# Nanobody recognition of a KTSC domain-containing protein

Target, a KTSC domain-containing protein from Pectobacteriaceae: MSKMNFEQREIRRAMTGRKYVSDINHPAEIAVTVFDVRKAGRGLSVLFHIGQTSDYLGLREFLRRYPHMIED

Starting nanobody, numbered sequentially along the chain: QVQLQQSGGGLVQAGGSLRLSCAASGRTSSIIGMGWFRQAPGKEREFVGGIGMDDGSTTYADSVRGRFTISRDDAKATVYLQMNSLKPEDTAVYYCATLGFEEDNGPLTLTRIWGQGTQVTVSS

The predicted pose of the binder on its target:
């Protein structure tokens, strides 16, 4: 299995444990919590909790859907 | 908006040492990592090494491990590449680069900024 390169590891460190929302002002919006970032082919897959389940998206798609990082 | 200023470089004999610097200015708090790359004539740009800005962890390419050391100035967003035991095959233009998350007025954007490059020439 190919190991992550330097940039991929830094992205994982920066994103893991953080919460993201699609609209920072939307009261019904669910914050998702990233719990890992893994290599997927030549790119990255962002693994996150949403509600009581988990899902994943490619990095570009994740940031398009959940573009606003928020603090705890 | 981050600006990078490289310094150092030049001509050195094989076995010698050289120290490169890369100073970041602007929104440096958005930087999550800084790295060094190099490109020799007729070859593709290759990763040399990098340092995480949060924990200071370093990573090196196999070709330079044990000879090159990356460090940072904790008071500044400046990183250094100490190159020891230089070989003619280390001859290249060296680039520093940042990786950061930029949040200007909207969505978070992953960006990479490159320095201007500096020539390192190692003579036999």
């Amino acid at each position: 299995m190919s190991k992550m390169n330097f940039e991929q590891r830094e992205i994982r460190r920066a994103m893991t444990g953080r919460k993201y929302v699609s609209d920072i002002n939307h009261p019904a919006e669910i914050a998702v919590t990233v719990f890992d970032v893994r290599k997927a082919g030549r790119g990255l897959s962002v693994l996150f909790h949403i509600g009581q389940t988990s899902d994943y998206l490619g990095l570009r798609e994740f940031l398009r859907r959940y573009p606003h990082m928020i603090e705890d | 908006q981050v600006q990078l200023q490289q310094s150092g470089g030049g001509l050195v004999q094989a076995g010698g040492s050289l120290r490169l610097s890369c100073a970041a200015s602007g929104r440096t708090s958005s930087i999550i990592g800084m790295g060094w790359f190099r490109q020799a004539p007729g070859k593709e740009r290759e990763f040399v090494g990098g340092i995480g800005m949060d924990d200071g962890s370093t990573t090196y390419a196999d070709s330079v491990r044990g000879r090159f050391t990356i460090s940072r100035d904790d008071a500044k967003a400046t990183v250094y590449l100490q190159m020891n035991s230089l070989k003619p095959e280390d001859t290249a233009v060296y680039y520093c680069a940042t990786l950061g998350f930029e949040e200007d007025n909207g969505p978070l954007t992953l960006t990479r900024i490159w320095g201007q490059g500096t020539q390192v020439t190692v003579s036999s």

Every structure and binding outcome described here was computed by a model rather than measured.

## Mutant 1

The swaps were I to L at position 51 and G to L at position 52 in CDR2, and F to V at position 101 in CDR3. Predicted affinity stood below that of the starting design, which remained the template. Neither could be placed reliably on the target, so contacts offered no explanation.

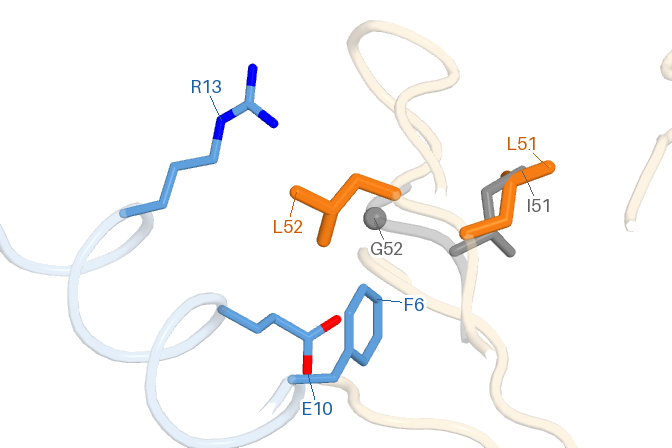
The swaps to L51 and L52 near target F6, E10 and R13, with old side chains gray, new ones orange and target residues blue. In every panel, a dashed line is a polar contact in that particular model; the text follows the consensus of the predictions, so the two can differ.

## Mutant 2

G to S at position 33 in CDR1 accompanied G to S at position 52 and D to R at position 54 in CDR2. Predicted affinity went up, and this became the template. A defined pose emerged: S33 rested against target F6 and E10, S52 hydrogen-bonded to target E10, and R54 lay along target R13 despite their shared charge. Serine plausibly suited this helical face by supplying a hydroxyl with little bulk.

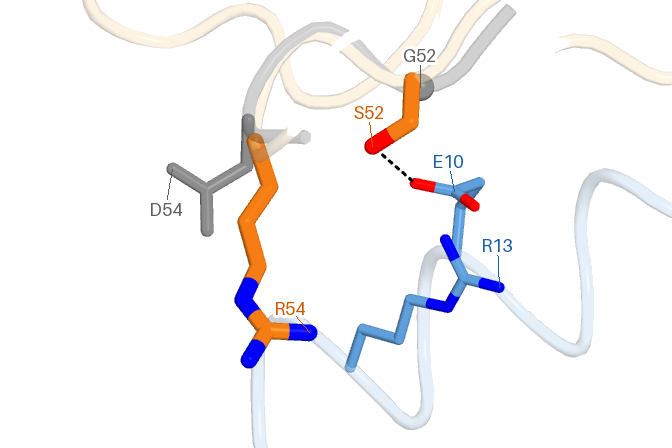
The swaps to S52 and R54, with target E10 and R13.

## Mutant 3

This mutant combined S to R at position 33, S to Y at position 52 and, in CDR3, L to Y at position 110. The result was a large predicted loss, and it was discarded. The serines had adjoined target E10, and L110 had met target I11. With all three enlarged, no reliable pose remained, suggesting crowding.

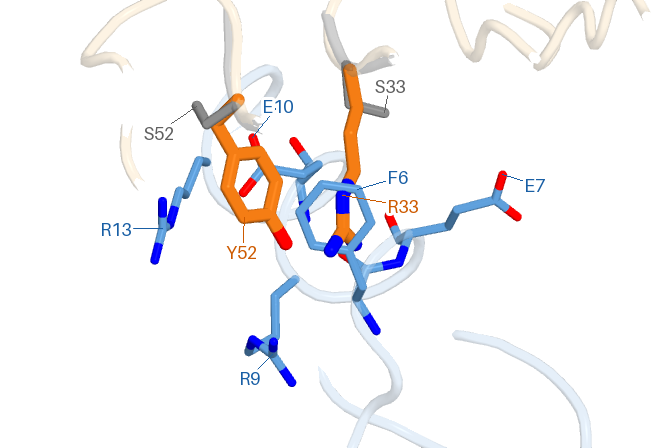
The swaps to Y52 and R33, laid onto the template's pose, with target F6, E7, R9, E10 and R13.

## Mutant 4

M to V at position 34 in CDR1 joined three CDR3 swaps: E to R at position 103, P to Y at position 107 and T to E at position 109. Predicted affinity stood above the template's, and the mutant replaced it.

R103 hydrogen-bonded to the backbone of target P67, while Y107 lay against target R64, where the proline had met P67. V34 and E109 made only glancing contact. Binder F101 shifted from target A14 toward L63 and M69. The rearranged loop apparently outweighed the loss of hydrogen bonds from binder T59 to target R9 and from binder L108 to target P67.

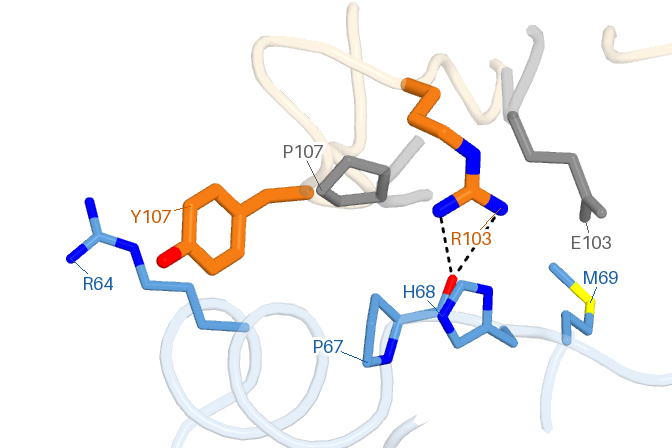
The swaps to R103 and Y107, with target R64, P67, H68 and M69.

## Mutant 5

The swaps were S to T at position 52, R to M at position 54, E to P at position 109 and L to F at position 110. Predicted affinity went down, and the template stayed. T52 kept the bond to target E10, P109 met target L63, and F110 reached beyond target I11 to M15 and L59. However, binder M54 and S57 lacked the earlier hydrogen bonds to target R13, and binder I32 left target I11 and A14. The added nonpolar contact seemingly failed to compensate.

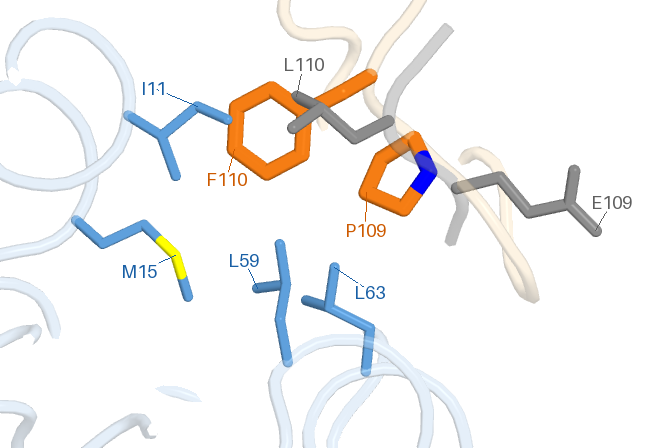
The swaps to F110 and P109, with target I11, M15, L59 and L63.

## Mutant 6

S to A at position 33 came with G to A at position 100 and R to E at position 112, both in CDR3. A predicted loss followed, and the swaps were dropped. A33 preserved the serine's contacts, and position 100 stayed clear of the target. Charge reversal was the likeliest cause: R112 had formed a salt bridge with target E7, whereas E112 set acid beside acid. Binder R103 also lost its bond to target P67.

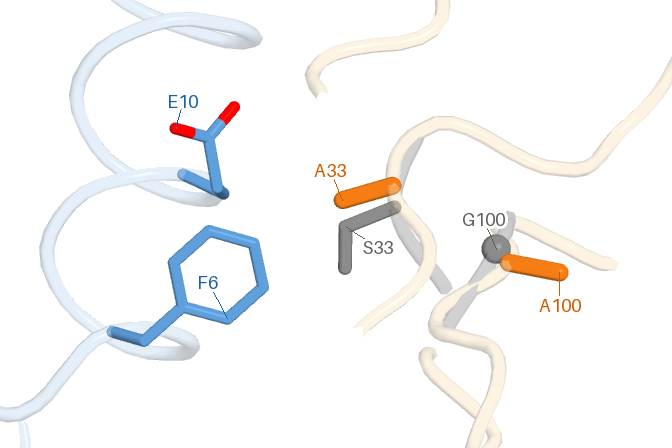
The swaps to A33 and A100, with target F6 and E10.

## Mutant 7

This mutant carried S to I at position 33, L to H at position 99 in CDR3, and E to I at position 109. Predicted affinity stood far below that of the template, which was kept. The pose became uncertain. Branched I33 may have crowded target F6 and E10, and polar H99 may have poorly replaced a leucine lying against target E7 and I11.

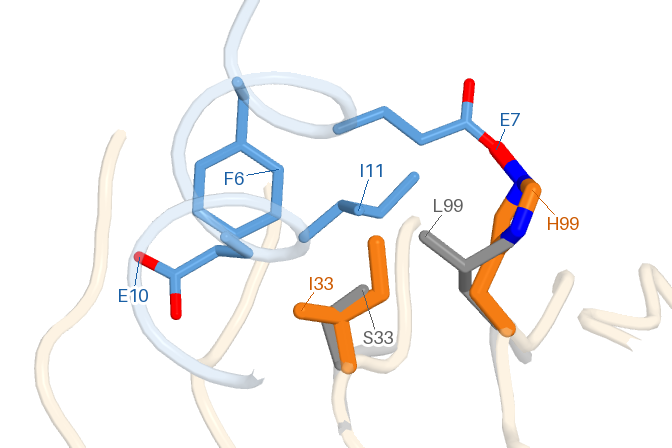
The swaps to I33 and H99, with target F6, E7, E10 and I11.

## Mutant 8

The swaps were S to G at position 30 in CDR1, M to W at position 53 in CDR2, and L to I at position 110. Predicted affinity rose, making this the template. Positions 30 and 53 had no lasting target contact before or after. I110 extended the leucine's contact with target I11 to L59 and L63, plausibly fitting better between the helices, although it was not tested alone. Binder F101 traded target M15 and L63 for A14.

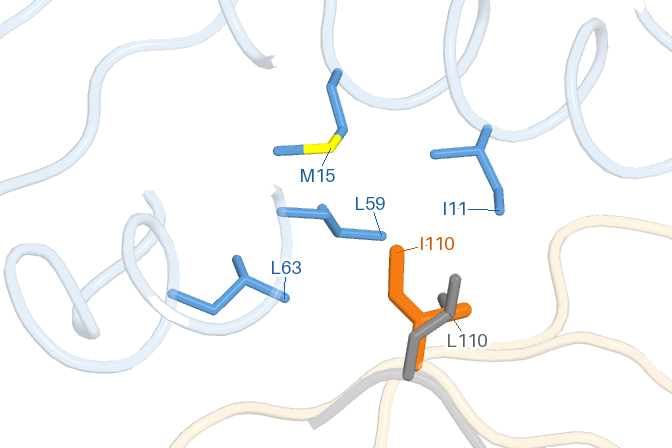
The swap to I110, with target I11, M15, L59 and L63.

## Mutant 9

S to R at position 33 was combined with L to Y at position 99 and, in CDR3, G to L at position 106. The predicted loss was large, and none was retained. No dependable pose was found. Each swap added bulk where the template already touched the target, at F6 and E10, at E7 and I11, and lightly at P67, respectively.

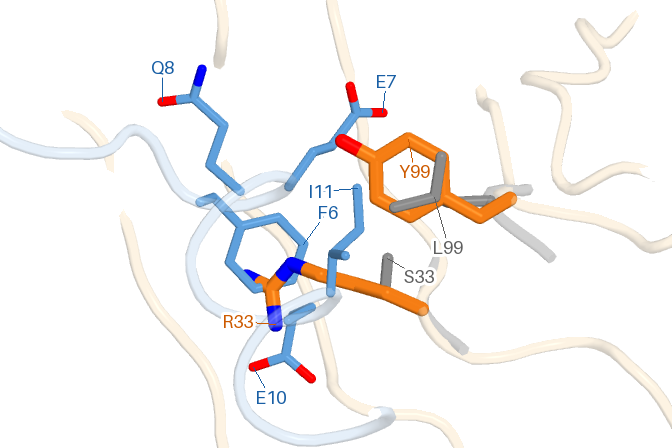
The swaps to Y99 and R33, laid onto the template's pose, with target F6, E7, Q8, E10 and I11.

## Mutant 10

CDR3 received L to Y at position 99, L to E at position 108 and I to K at position 110. Predicted affinity stood far below the template's, and the mutant was set aside. The original aliphatic side chains had covered target I11, L59, L63 and P67. Forcing charges against this nonpolar surface would cost them their hydration, which may explain why the pose was lost.

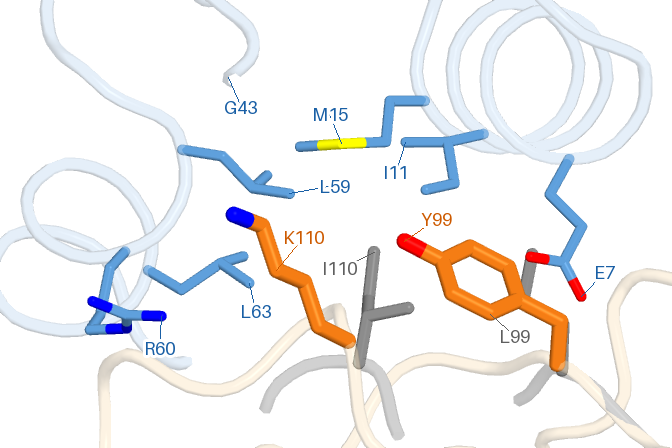
The swaps to K110 and Y99, laid onto the template's pose, with target E7, I11, M15, G43, L59, R60 and L63.

## Mutant 11

The swaps, all in CDR3, were G to R at position 100, R to H at position 103 and D to R at position 104. Predicted affinity went up, and this became the template. Neither new arginine engaged the target steadily, and H103 merely brushed target P67, giving up its predecessor's hydrogen bond. Binder F101 regained target M15, but the contacts otherwise left the gain unexplained.

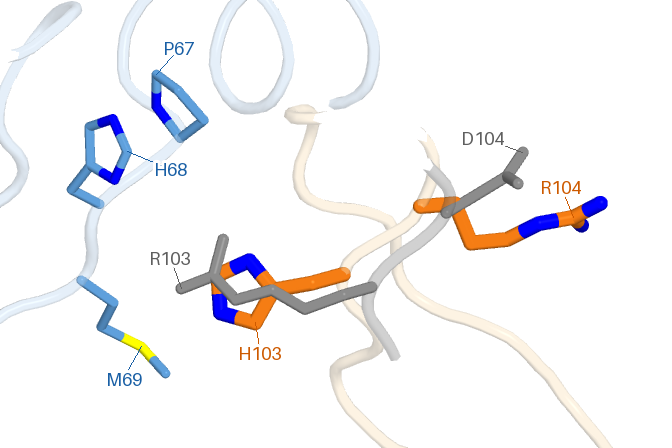
The swaps to H103 and R104, with target P67, H68 and M69.

## Mutant 12

This mutant had I to W at position 51, R to H at position 54 and L to I at position 108. A large predicted loss left the template in place. H54 hydrogen-bonded to target R13, and I108 added target Y20, M69 and a backbone bond with P67 to the leucine's contacts. W51, like the isoleucine, only grazed target F6. The losses presumably mattered more: binder D55 gave up its salt bridge with target R13, binder Y107 left target R64, and binder I32 left target A14.

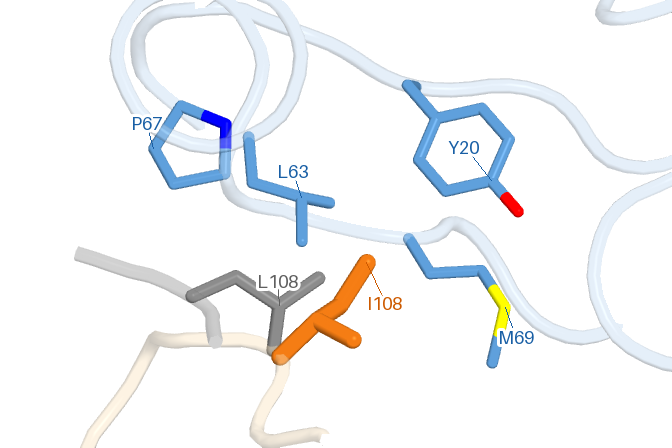
The swap to I108, with target Y20, L63, P67 and M69.

## Mutant 13

S to R at position 33, S to Y at position 52, D to E at position 55 in CDR2, and I to L at position 110 came together. Predicted affinity stood far below the template's, so none went forward. The pose could not be resolved. Although E55 kept the charge that had paired with target R13, and L110 had been tolerated earlier, R33 and Y52 repeated the bulky pair of mutant 3 beside target E10, again suggesting crowding.

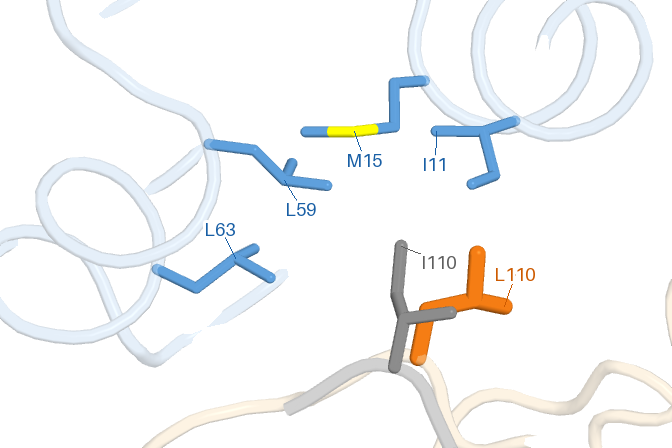
The swap to L110, laid onto the template's pose, with target I11, M15, L59 and L63.

## Mutant 14

The swaps were V to I at position 34, L to V at position 99 and L to I at position 108. Predicted affinity dropped sharply, and the template stayed. Positions 34 and 99 kept their partners, but I108 only skimmed target L63 and P67, which the leucine had covered. As in mutant 12, binder Y107 lost target R64, so branching near the backbone at position 108 may have displaced its neighbor.

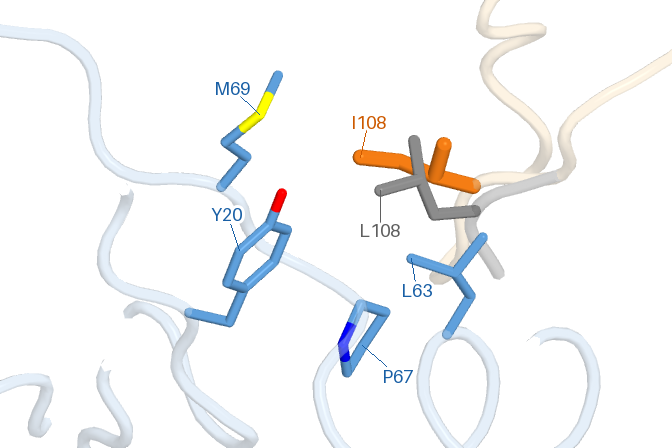
The swap to I108, with target Y20, L63, P67 and M69.

## Mutant 15

This mutant combined G to E at position 35 in CDR1, T to V at position 59 in CDR2, and G to A at position 106. It gave a predicted loss and was not kept. V59 maintained contact with target F6, and A106 still grazed target P67. Where glycine had scarcely reached the target, E35 pressed against F6 and E7, probably incurring repulsion from the latter.

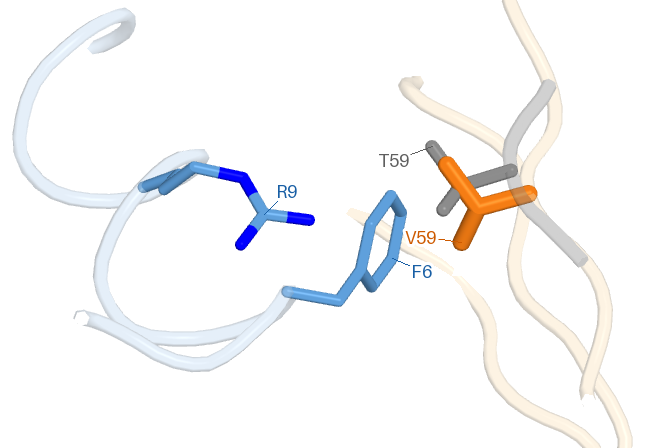
The swap to V59, with target F6 and R9.

## Mutant 16

The swaps were S to W at position 57 in CDR2, F to L at position 101 and Y to L at position 107. Predicted affinity stood far below that of the template, which was retained. W57 lost the serine's hydrogen bond to target R13. L101 kept target A14 but not M15 or M69, and L107 met target P67 instead of R64. The leucines apparently lacked the reach and flat faces of the aromatic rings.

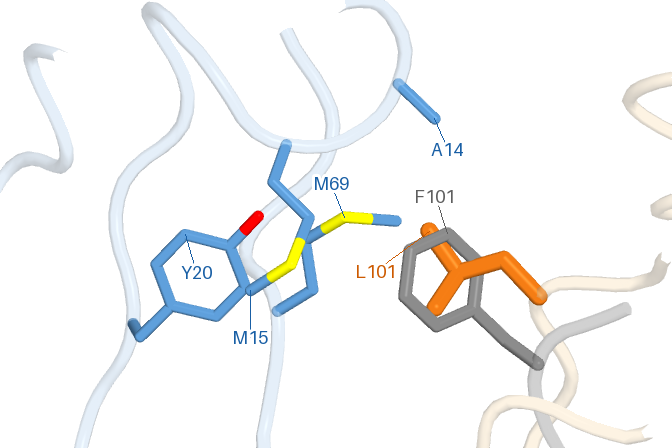
The swap to L101, with target A14, M15, Y20 and M69.

## Mutant 17

I to T at position 51 accompanied L to I at position 99 and E to Q at position 109. Predicted affinity was essentially flat, and the template was unchanged. I99 preserved the contacts with target E7 and I11, consistent with its similar size and chemistry. Positions 51 and 109 remained marginal, near target F6 and L63 respectively.

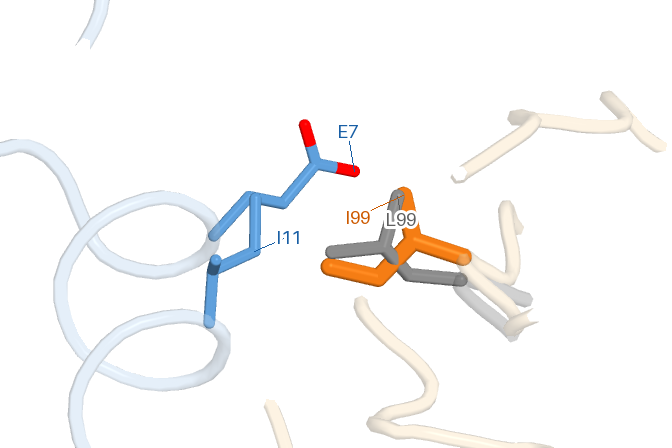
The swap to I99, with target E7 and I11.

## Mutant 18

The swaps were I to M at position 32 in CDR1, S to N at position 52 and D to M at position 55. The predicted loss was large, and the mutant was dropped. M32 exchanged target E10 for I11. N52 bonded to target E10 but no longer to R13, and neutral M55 abandoned the salt bridge with that arginine. Depriving target R13 of polar partners was the probable cost.

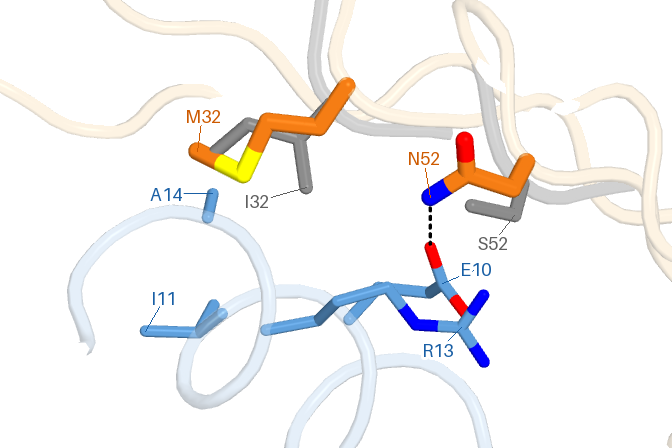
The swaps to M32 and N52, with target E10, I11, R13 and A14.

## What the predictions favor

The best design was mutant 11, which accumulated the swaps of mutants 2, 4, 8 and 11. It had a confidently modelled interface and far higher predicted affinity than the start.

Final sequence: QVQLQQSGGGLVQAGGSLRLSCAASGRTSGIISVGWFRQAPGKEREFVGGISWRDGSTTYADSVRGRFTISRDDAKATVYLQMNSLKPEDTAVYYCATLRFEHRNGYLEITRIWGQGTQVTVSS

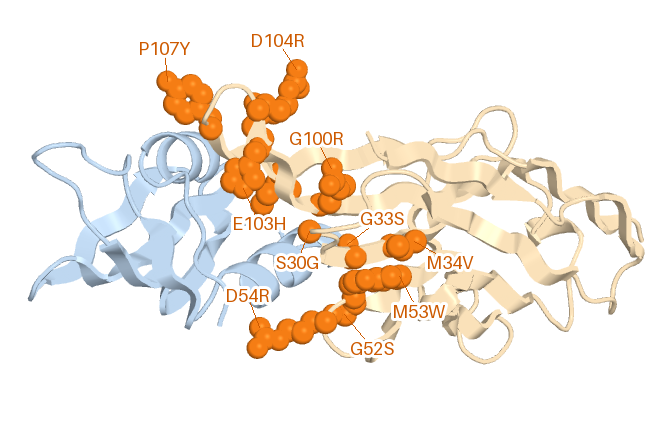
The final complex, with the target pale blue, the binder pale orange and side chains that differ from the start as orange spheres.

Because swaps always came in groups, preferences at single positions remain inferences. Along the target's first helix, the predictions favored small and polar binder residues: S33 against target F6 and E10, S52 bonding to target E10 and R13, and D55 and S57 also serving target R13. Binder R112 supplied a positive charge for target E7. Binder T59 and framework F47 covered target F6, and binder I32 met target E10 and A14.

In CDR3, the predictions favored aliphatic side chains of the right shape: leucine or isoleucine at position 99 for target I11, leucine at 108 for target L63 and P67, and isoleucine at 110 for target I11, L59 and L63. Aromatic rings suited position 101, spanning target A14, M15 and M69, and position 107, against target R64.

The changes to avoid were bulk at binder positions 33 and 52, large polar rings at 99, isoleucine at 108, charges at 108 and 110, acids near target E7, and removal of target R13's polar partners. Extra contacts did not raise predicted affinity when those polar partnerships were broken.